# Sequence changes in a minibinder against BolA

The binder covered a surface of the BolA protein where a helix lies beside the exposed edge of a beta strand, presenting a mixture of hydrophobic, aromatic and charged side chains. All structures and binding outcomes described here were predicted computationally, and none was measured.

Target sequence: MASRGMSTVASRANRIRAKLQSTLEASALEIEDVSHQHAGHAAMRGNTSGETHFNLKIVSSKFEGQNLVKRHRMVYDLLADELQSGLHALSINAKTPQEVAPK

Starting binder, 82 residues: MSEDDKEALRALQDLMEEYKRFGEGREAKVTLKVLKGGRWVAKIREGEDEYFFLAKVDGDKLLKLEIISHSFAEEFKRVFPQ

Here is the predicted structure of the unmutated complex.
């Protein structure tokens, strides 16, 4: 089956989504670029497309048995290349399906 | 250091101690730098791995923990040059 995926240049948001989806198999995944709220950090007027600060909401069973610091480290390790190439900060809400389910 | 800063630091250290207790038997070493508005830059070392986080604390609770890049963490060092 021939690939039809030649059309798009992957943004940082799309790369983050792909990495989180592939490794964490997230049952819910929200990714929001909030770089405009931190313009003083990056001098961003007219120079970049943003993509330096993101809010992530991730629901994944891969977080089961992992404490808050460990969950953040898992995401940190997955996105290390991005953090070295212009990503400055990630605000992460990392939950298991059980933690977001009704009691 | 103000009384609020000392209380916030103690709360964060207590939370990190809890994480060490439930960790994989490894100690996590935490180094903190105080920022304005209840925020802290935290360096967490486990073995040879170093992680930089921006933390928000309210009293004895860690409210928020954000991942930050190494280069972004250096910007906070410049905000507190002493």
């Amino acid at each position: 089956m021939a690939s039809r995926g030649m059309s798009t240049v992957a943004s940082r948001a799309n790369r983050i989504r792909a990495k989180l989806q592939s490794t964490l198999e997230a049952s819910a995944l929200e990714i929001e670029d909030v770089s405009h709220q931190h313009a003083g950090h990056a001098a961003m007027r007219g120079n970049t497309s943003g993509e330096t600060h993101f809010n992530l909401k991730i629901v994944s069973s891969k977080f089961e048995g992992q404490n808050l610091v460990k969950r953040h480290r898992m995401v940190y390790d997955l996105l290390a290349d991005e953090l070295q190439s212009g990503l400055h900060a990630l605000s992460i809400n990392a939950k298991t399906p059980q933690e977001v389910a009704p009691k | 250091m103000s009384e609020d800063d000392k209380e916030a630091l103690r709360a964060l250290q207590d939370l990190m101690e809890e994480y060490k207790r439930f960790g994989e038997g490894r100690e996590a070493k935490v180094t903190l730098k105080v920022l304005k508005g209840g925020r802290w830059v935290a360096k967490i070392r486990e073995g040879e791995d170093e992680y930089f986080f921006l933390a928000k604390v309210d009293g004895d609770k860690l409210l928020k923990l954000e991942i930050i890049s190494h280069s972004f963490a250096e910007e906070f060092k410049r905000v507190f040059p002493q």

At the start, the binder's fourth strand ran along the BolA strand, and binder Ile67 and Ser69 formed backbone hydrogen bonds with target Leu90 and His88, respectively. Binder Tyr19, Tyr51, Phe53 and Leu65 lay against the target helix, where binder Glu46 formed a salt bridge with target Arg73. Each variant was built on the best design so far, called the incumbent, and compared with it. All changes were in the binder.

1. Phe76Leu replaced a residue in the binder's second helix that had no consistent contact with BolA. Predicted binding improved, and the variant became the incumbent. The leucine only grazed target Ala43, but binder Tyr51 gained contact with target Asp77 and binder Val79 with target Ala42, so the benefit may have been indirect.

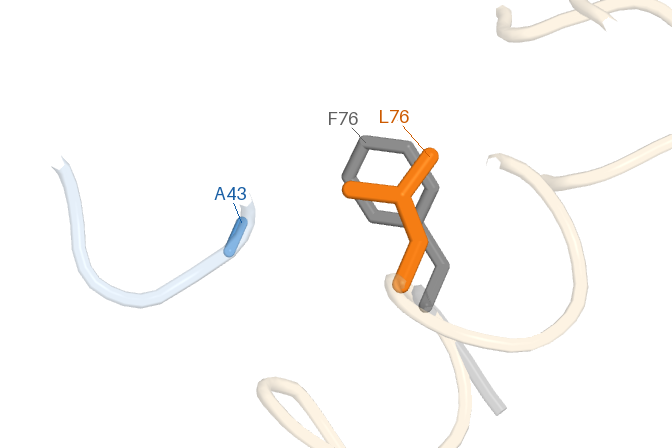
Phe76Leu near target Ala43, with the old side chain in gray, the new one in orange and the target in blue. Here and below, any dashes link polar atoms that lie close in one sampled model; the text counts only contacts that most of the models share.

2. Phe72Met exchanged a ring in the second helix that rested on target Met44, His88 and Ala89 for a flexible chain. Predicted binding was essentially unchanged, and the incumbent stayed. Methionine retained only the contact with target His88, suggesting that the ring's other contacts had contributed little.

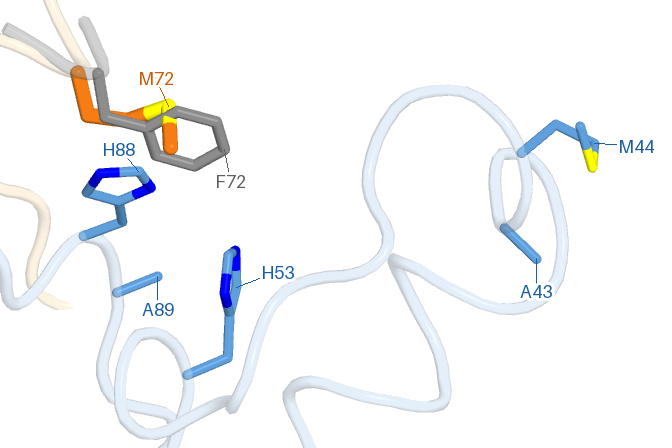
Phe72Met with target Met44, His53, His88 and Ala89.

3. Phe72Tyr + Leu76Val added a hydroxyl to that same ring and shortened the leucine next to target Ala43. The pair ranked higher, and both were carried forward. Tyrosine packed against target His53, His88 and Ala89 and hydrogen-bonded to the first of these, while valine made no lasting contact. The new bond was a plausible cause, although this variant could not separate the changes.

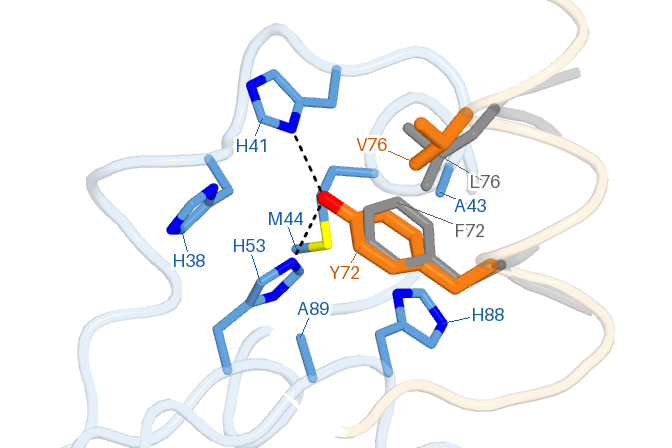
Phe72Tyr + Leu76Val with target Ala43, His53, His88 and Ala89.

4. Tyr72Ala removed the phenol ring that met target His53, His88 and Ala89. The variant was predicted to bind worse and was set aside. Alanine touched only target His88, probably being too short to span this histidine-rich patch.

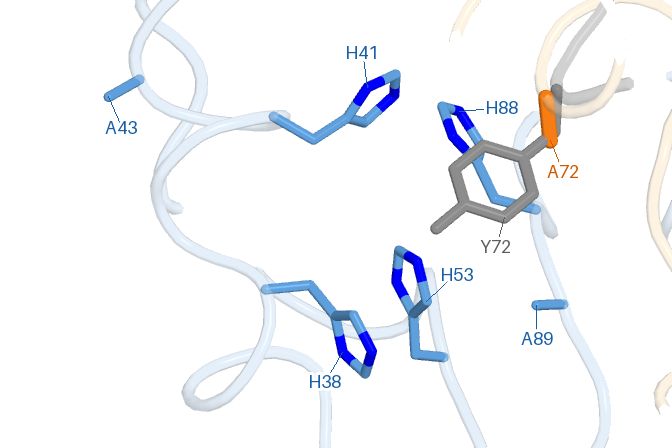
Tyr72Ala beside target His53, His88 and Ala89.

5. Tyr72Glu put a carboxylate in place of the ring bonded to target His53. It ranked lower, so tyrosine stayed. Like alanine, glutamate contacted only target His88. A polar group apparently was not enough without the reach and rigidity of the ring.

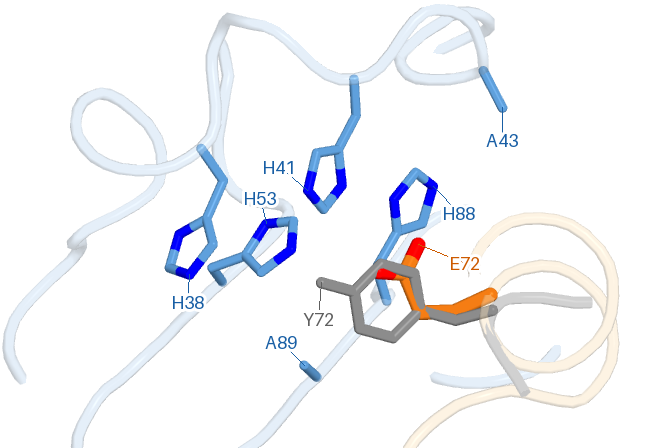
Tyr72Glu beside target His53, His88 and Ala89.

6. Phe22Thr placed a small polar residue in the loop after the binder's first helix, where phenylalanine had made no persistent target contact. Predicted binding improved greatly, giving a new incumbent. Threonine merely brushed target Asn67, but binder Glu24 gained a salt bridge with target Arg73, and binder Leu15 met target Leu68. Removing the bulky ring may have let the loop and helix settle more favorably against BolA.

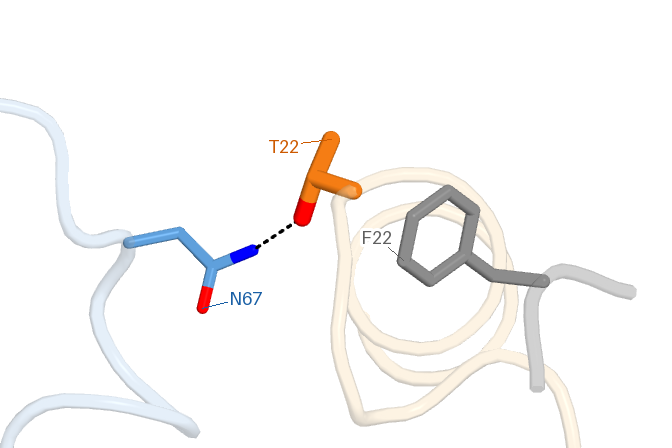
Phe22Thr near target Asn67, with the old binder superimposed on the new pose.

7. Tyr72Phe deleted only the hydroxyl from the side chain bonded to target His53. The variant ranked far lower and was dropped. Phenylalanine still lay on target His88 and Ala89 but lost both the bond and the packing with target His53. This isolated the hydroxyl and supported the inference that its hydrogen bond anchored the ring.

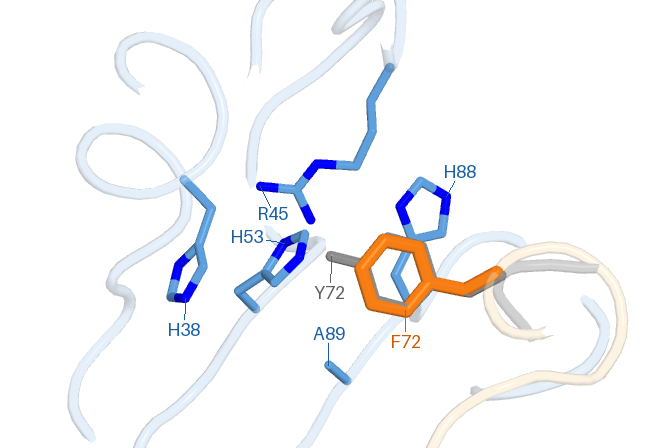
Tyr72Phe with target His53, His88 and Ala89.

8. His70Arg altered a position in the second helix that had no stable contact with the target. Predicted binding fell sharply, and histidine was retained. Arginine found no partner either, while binder Met16, Tyr19 and Glu24 lost contacts with target Val69, Lys70 and Arg73, respectively. The local contacts did not explain these losses elsewhere.

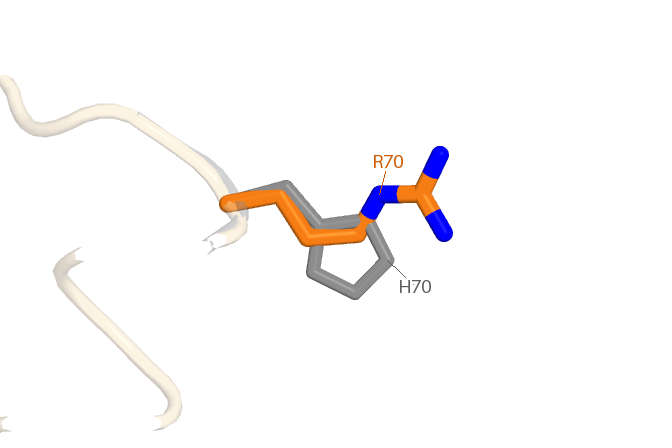
His70Arg, with no target residue near enough to be drawn.

9. Tyr51Lys replaced a ring in the third strand that lay across target Arg73, Tyr76 and Asp77 and hydrogen-bonded to the aspartate. The change was predicted to diminish binding greatly and was not kept. Lysine still touched target Tyr76 but brought a positive charge close to target Arg73. Repulsion probably compounded the loss of the ring's packing and hydrogen bond.

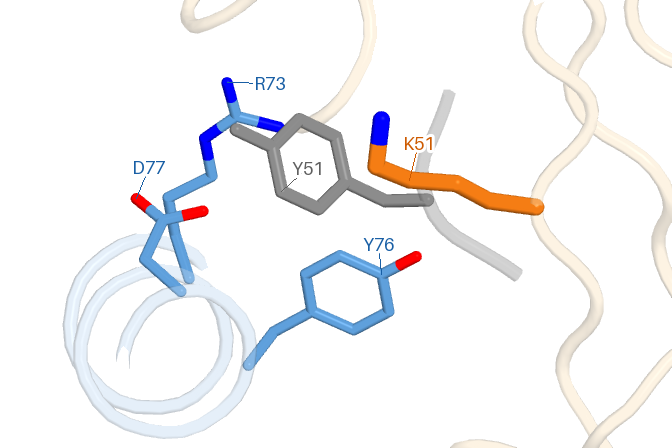
Tyr51Lys facing target Arg73, Tyr76 and Asp77.

10. Glu66His changed a residue in the fourth strand that rested against target Leu90 and Ser91. It ranked far below the incumbent. Histidine kept both neighbors, but binder Glu24 lost its salt bridges with target Lys70 and Arg73. The binder may have shifted, though nothing at the changed position showed why.

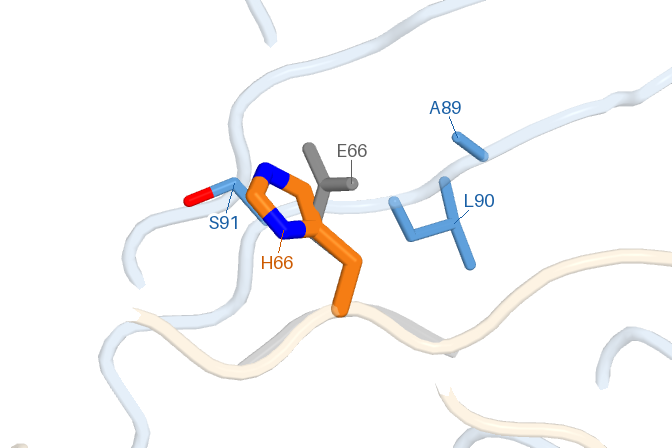
Glu66His alongside target Ala89, Leu90 and Ser91.

11. Ser69Thr added a methyl group to the loop residue that touched target Leu83 and paired with the backbone of target His88. Predicted binding was much reduced, and serine stayed. The variant could not be placed reliably on BolA, so its contacts were unknown. Crowding by the branched side chain was only a possible explanation.

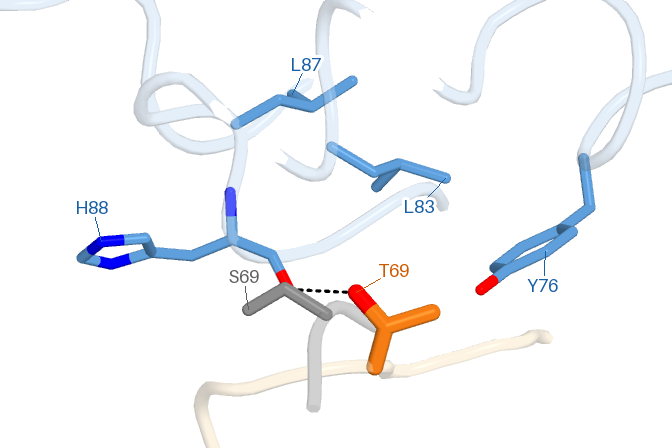
Ser69Thr with target Tyr76, Leu83, Leu87 and His88.

12. Glu24Trp + Leu65Gln replaced the loop glutamate that bridged target Lys70 and Arg73 and the fourth-strand leucine that contacted target Leu68 and His72. The pair was predicted to bind far worse and was discarded. Tryptophan lay on target Val69 and Arg73 without the salt bridges, while glutamine hydrogen-bonded to target His72 without the leucine's packing. Either loss, or both, could have been responsible.

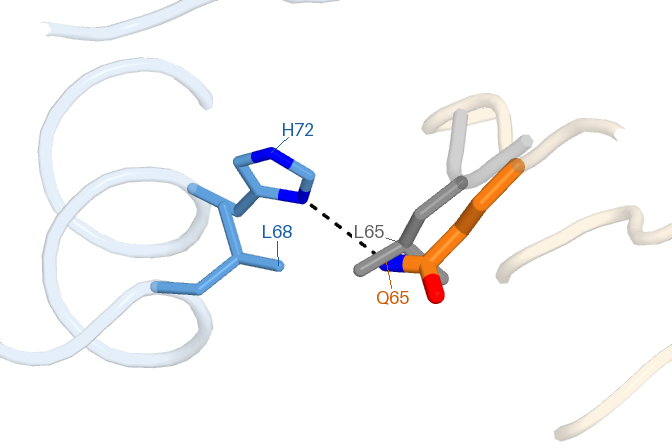
Leu65Gln next to target Leu68 and His72.

13. Ser69Thr + Tyr72Ala altered both the serine beside target Leu83 and His88 and the tyrosine bonded to target His53. The combination ranked far lower, leaving the incumbent in place. Threonine kept the backbone pairing and added contacts with target His88, but the contacts with target Leu83 and His53 disappeared. Each change had been unfavorable alone, so both probably contributed.

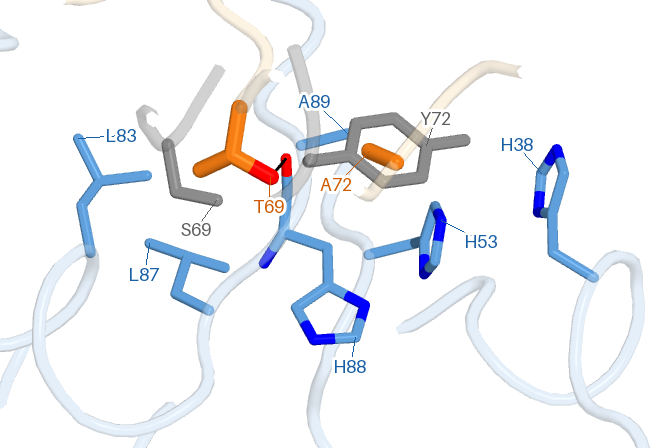
Ser69Thr + Tyr72Ala with target His53, Leu83, His88 and Ala89.

14. Asp4Lys + Asp49Lys reversed charges in the first helix and third strand, at positions with no regular target contact. Together they were predicted to boost binding, and both entered the incumbent. Binder Lys49 formed a salt bridge with target Asp77, whereas binder Lys4 had no partner on BolA. The new charge pair was the likelier cause, but neither change was tested alone.

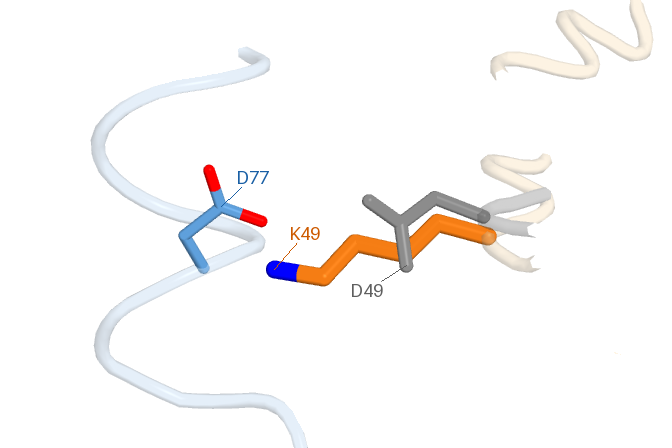
Asp49Lys and target Asp77.

15. Tyr19His shrank a ring in the first helix that by then packed against target Val69 and Lys70 and hydrogen-bonded to target Arg73. Predicted binding dropped steeply, so tyrosine was kept. Histidine held no consistent contact, and binder Met16, Glu18 and Glu24 also lost interactions. The larger ring seemed to support this whole part of the interface.

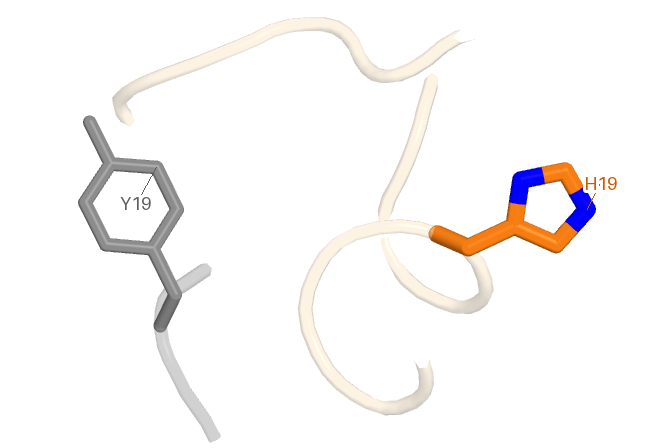
Tyr19His, with the old binder superimposed on the new pose and no target residue near enough to be drawn.

16. Leu15Arg introduced a charge where the first helix met target Leu68 and Val69. The variant ranked about level with the incumbent and was not adopted. Arginine only skimmed those residues, which suggested that close hydrophobic packing at this position was dispensable.

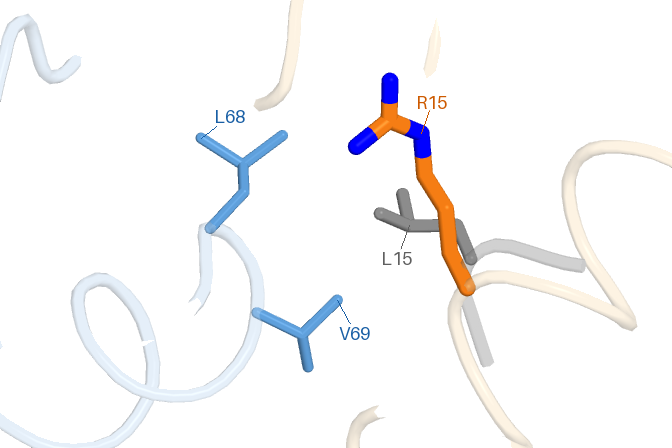
Leu15Arg beside target Leu68 and Val69.

17. Leu15Met + Tyr51Asn changed the leucine on target Leu68 and Val69 and the tyrosine spanning target Arg73, Tyr76 and Asp77. Predicted binding was greatly reduced, and neither change was retained. Methionine kept contact with target Val69. Asparagine touched target Arg73 and Tyr76 and hydrogen-bonded to the arginine, but no longer reached target Asp77. Variants 9 and 16 pointed to the lost tyrosine as the main cost, without ruling out the methionine.

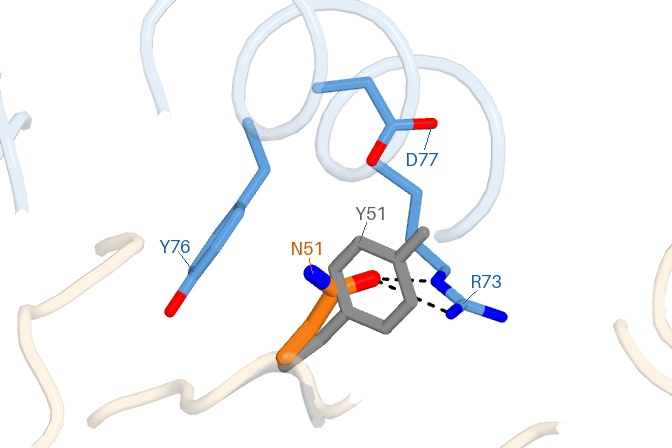
Tyr51Asn facing target Arg73, Tyr76 and Asp77.

18. Ile68Pro + Phe80Ser replaced a fourth-strand residue that touched target Ala89 and bonded through its backbone to target Tyr76, along with a loop residue outside the interface. The variant ranked far lower and was set aside. Proline made only glancing contacts, and the links from binder Lys49 to target Asp77 and binder Tyr72 to target His53 were lost. Proline lacks an amide hydrogen and probably distorted the strand, although losing the phenylalanine might also have affected the fold.

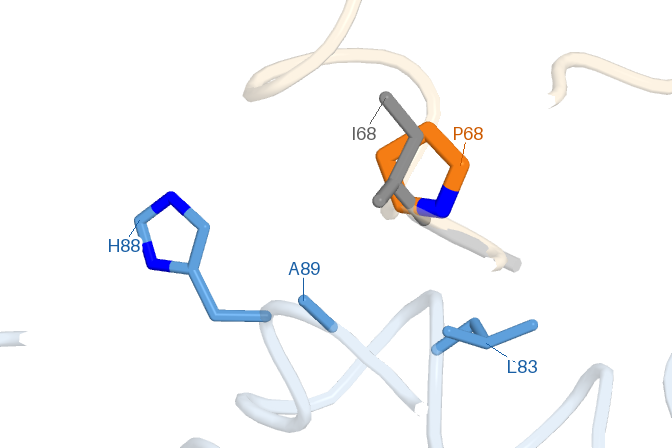
Ile68Pro with target Leu83, His88 and Ala89.

19. Thr22Leu put a larger, hydrophobic side chain at the loop position that lightly touched target Asn67. It was predicted to bind far worse, and threonine stayed. Leucine packed more fully against that asparagine, so added contact was no guarantee of benefit. Since phenylalanine had also ranked far below threonine, the loop appeared to favor small size, polarity or both.

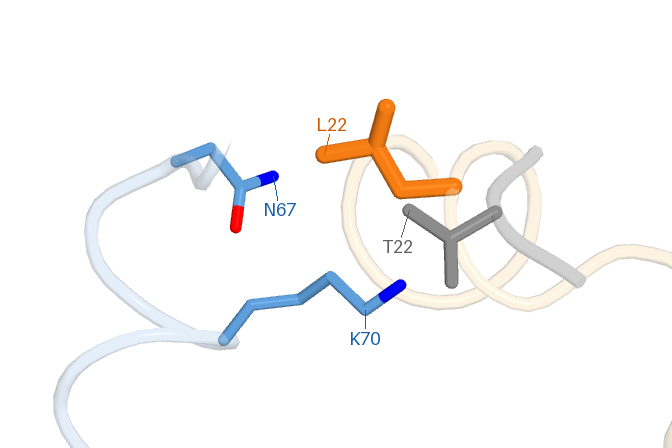
Thr22Leu near target Asn67 and Lys70.

The best design overall was variant 14, which ranked far above the start and had a confidently predicted interface. It differed from the starting binder by Asp4Lys + Phe22Thr + Asp49Lys + Phe72Tyr + Phe76Val.

Final binder: MSEKDKEALRALQDLMEEYKRTGEGREAKVTLKVLKGGRWVAKIREGEKEYFFLAKVDGDKLLKLEIISHSYAEEVKRVFPQ

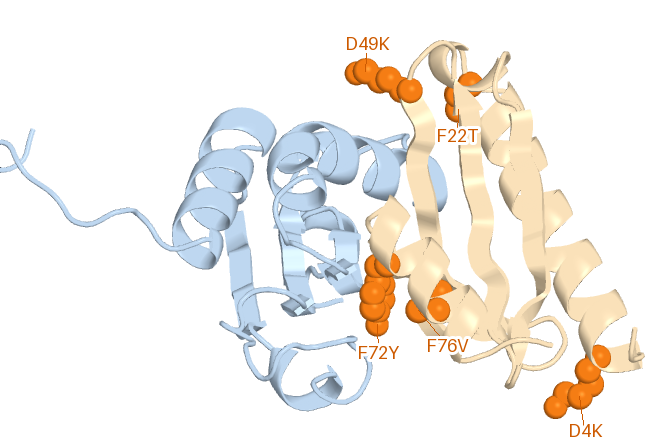
The whole final complex, with BolA in pale blue, the binder in pale orange and the side chains that differ from the start as orange spheres.

The predictions favored a binder that paired with BolA's strand edge and covered the adjacent helix. At the center, binder Leu65 and Ile67 supplied hydrophobic packing around target His72, while the backbone from binder Ile67 to Ser69 supplied hydrogen bonds. Binder Ile67 was never varied, so its role was inferred from contacts alone. Around this center, the preferred side chains were tyrosines that both packed and hydrogen-bonded: binder Tyr19 at target Val69, Lys70 and Arg73, binder Tyr51 at target Tyr76 and Asp77, and binder Tyr72 at target His53. The best-ranked design also matched charges, with binder Glu24 and Glu46 facing the basic patch of target Lys70 and Arg73, and binder Lys49 facing target Asp77.

Elsewhere in the binder, the predictions favored the small polar residues Thr22 and Ser69 and, for less clear reasons, Glu66 and His70, while position 15 tolerated arginine. They disfavored replacing any of the three tyrosines, placing a positive charge beside target Arg73 or putting a bulky hydrophobic residue at binder position 22. On the weaker evidence of paired changes, they also argued against giving up the salt bridges of binder Glu24, making binder position 65 polar or introducing proline into the pairing strand.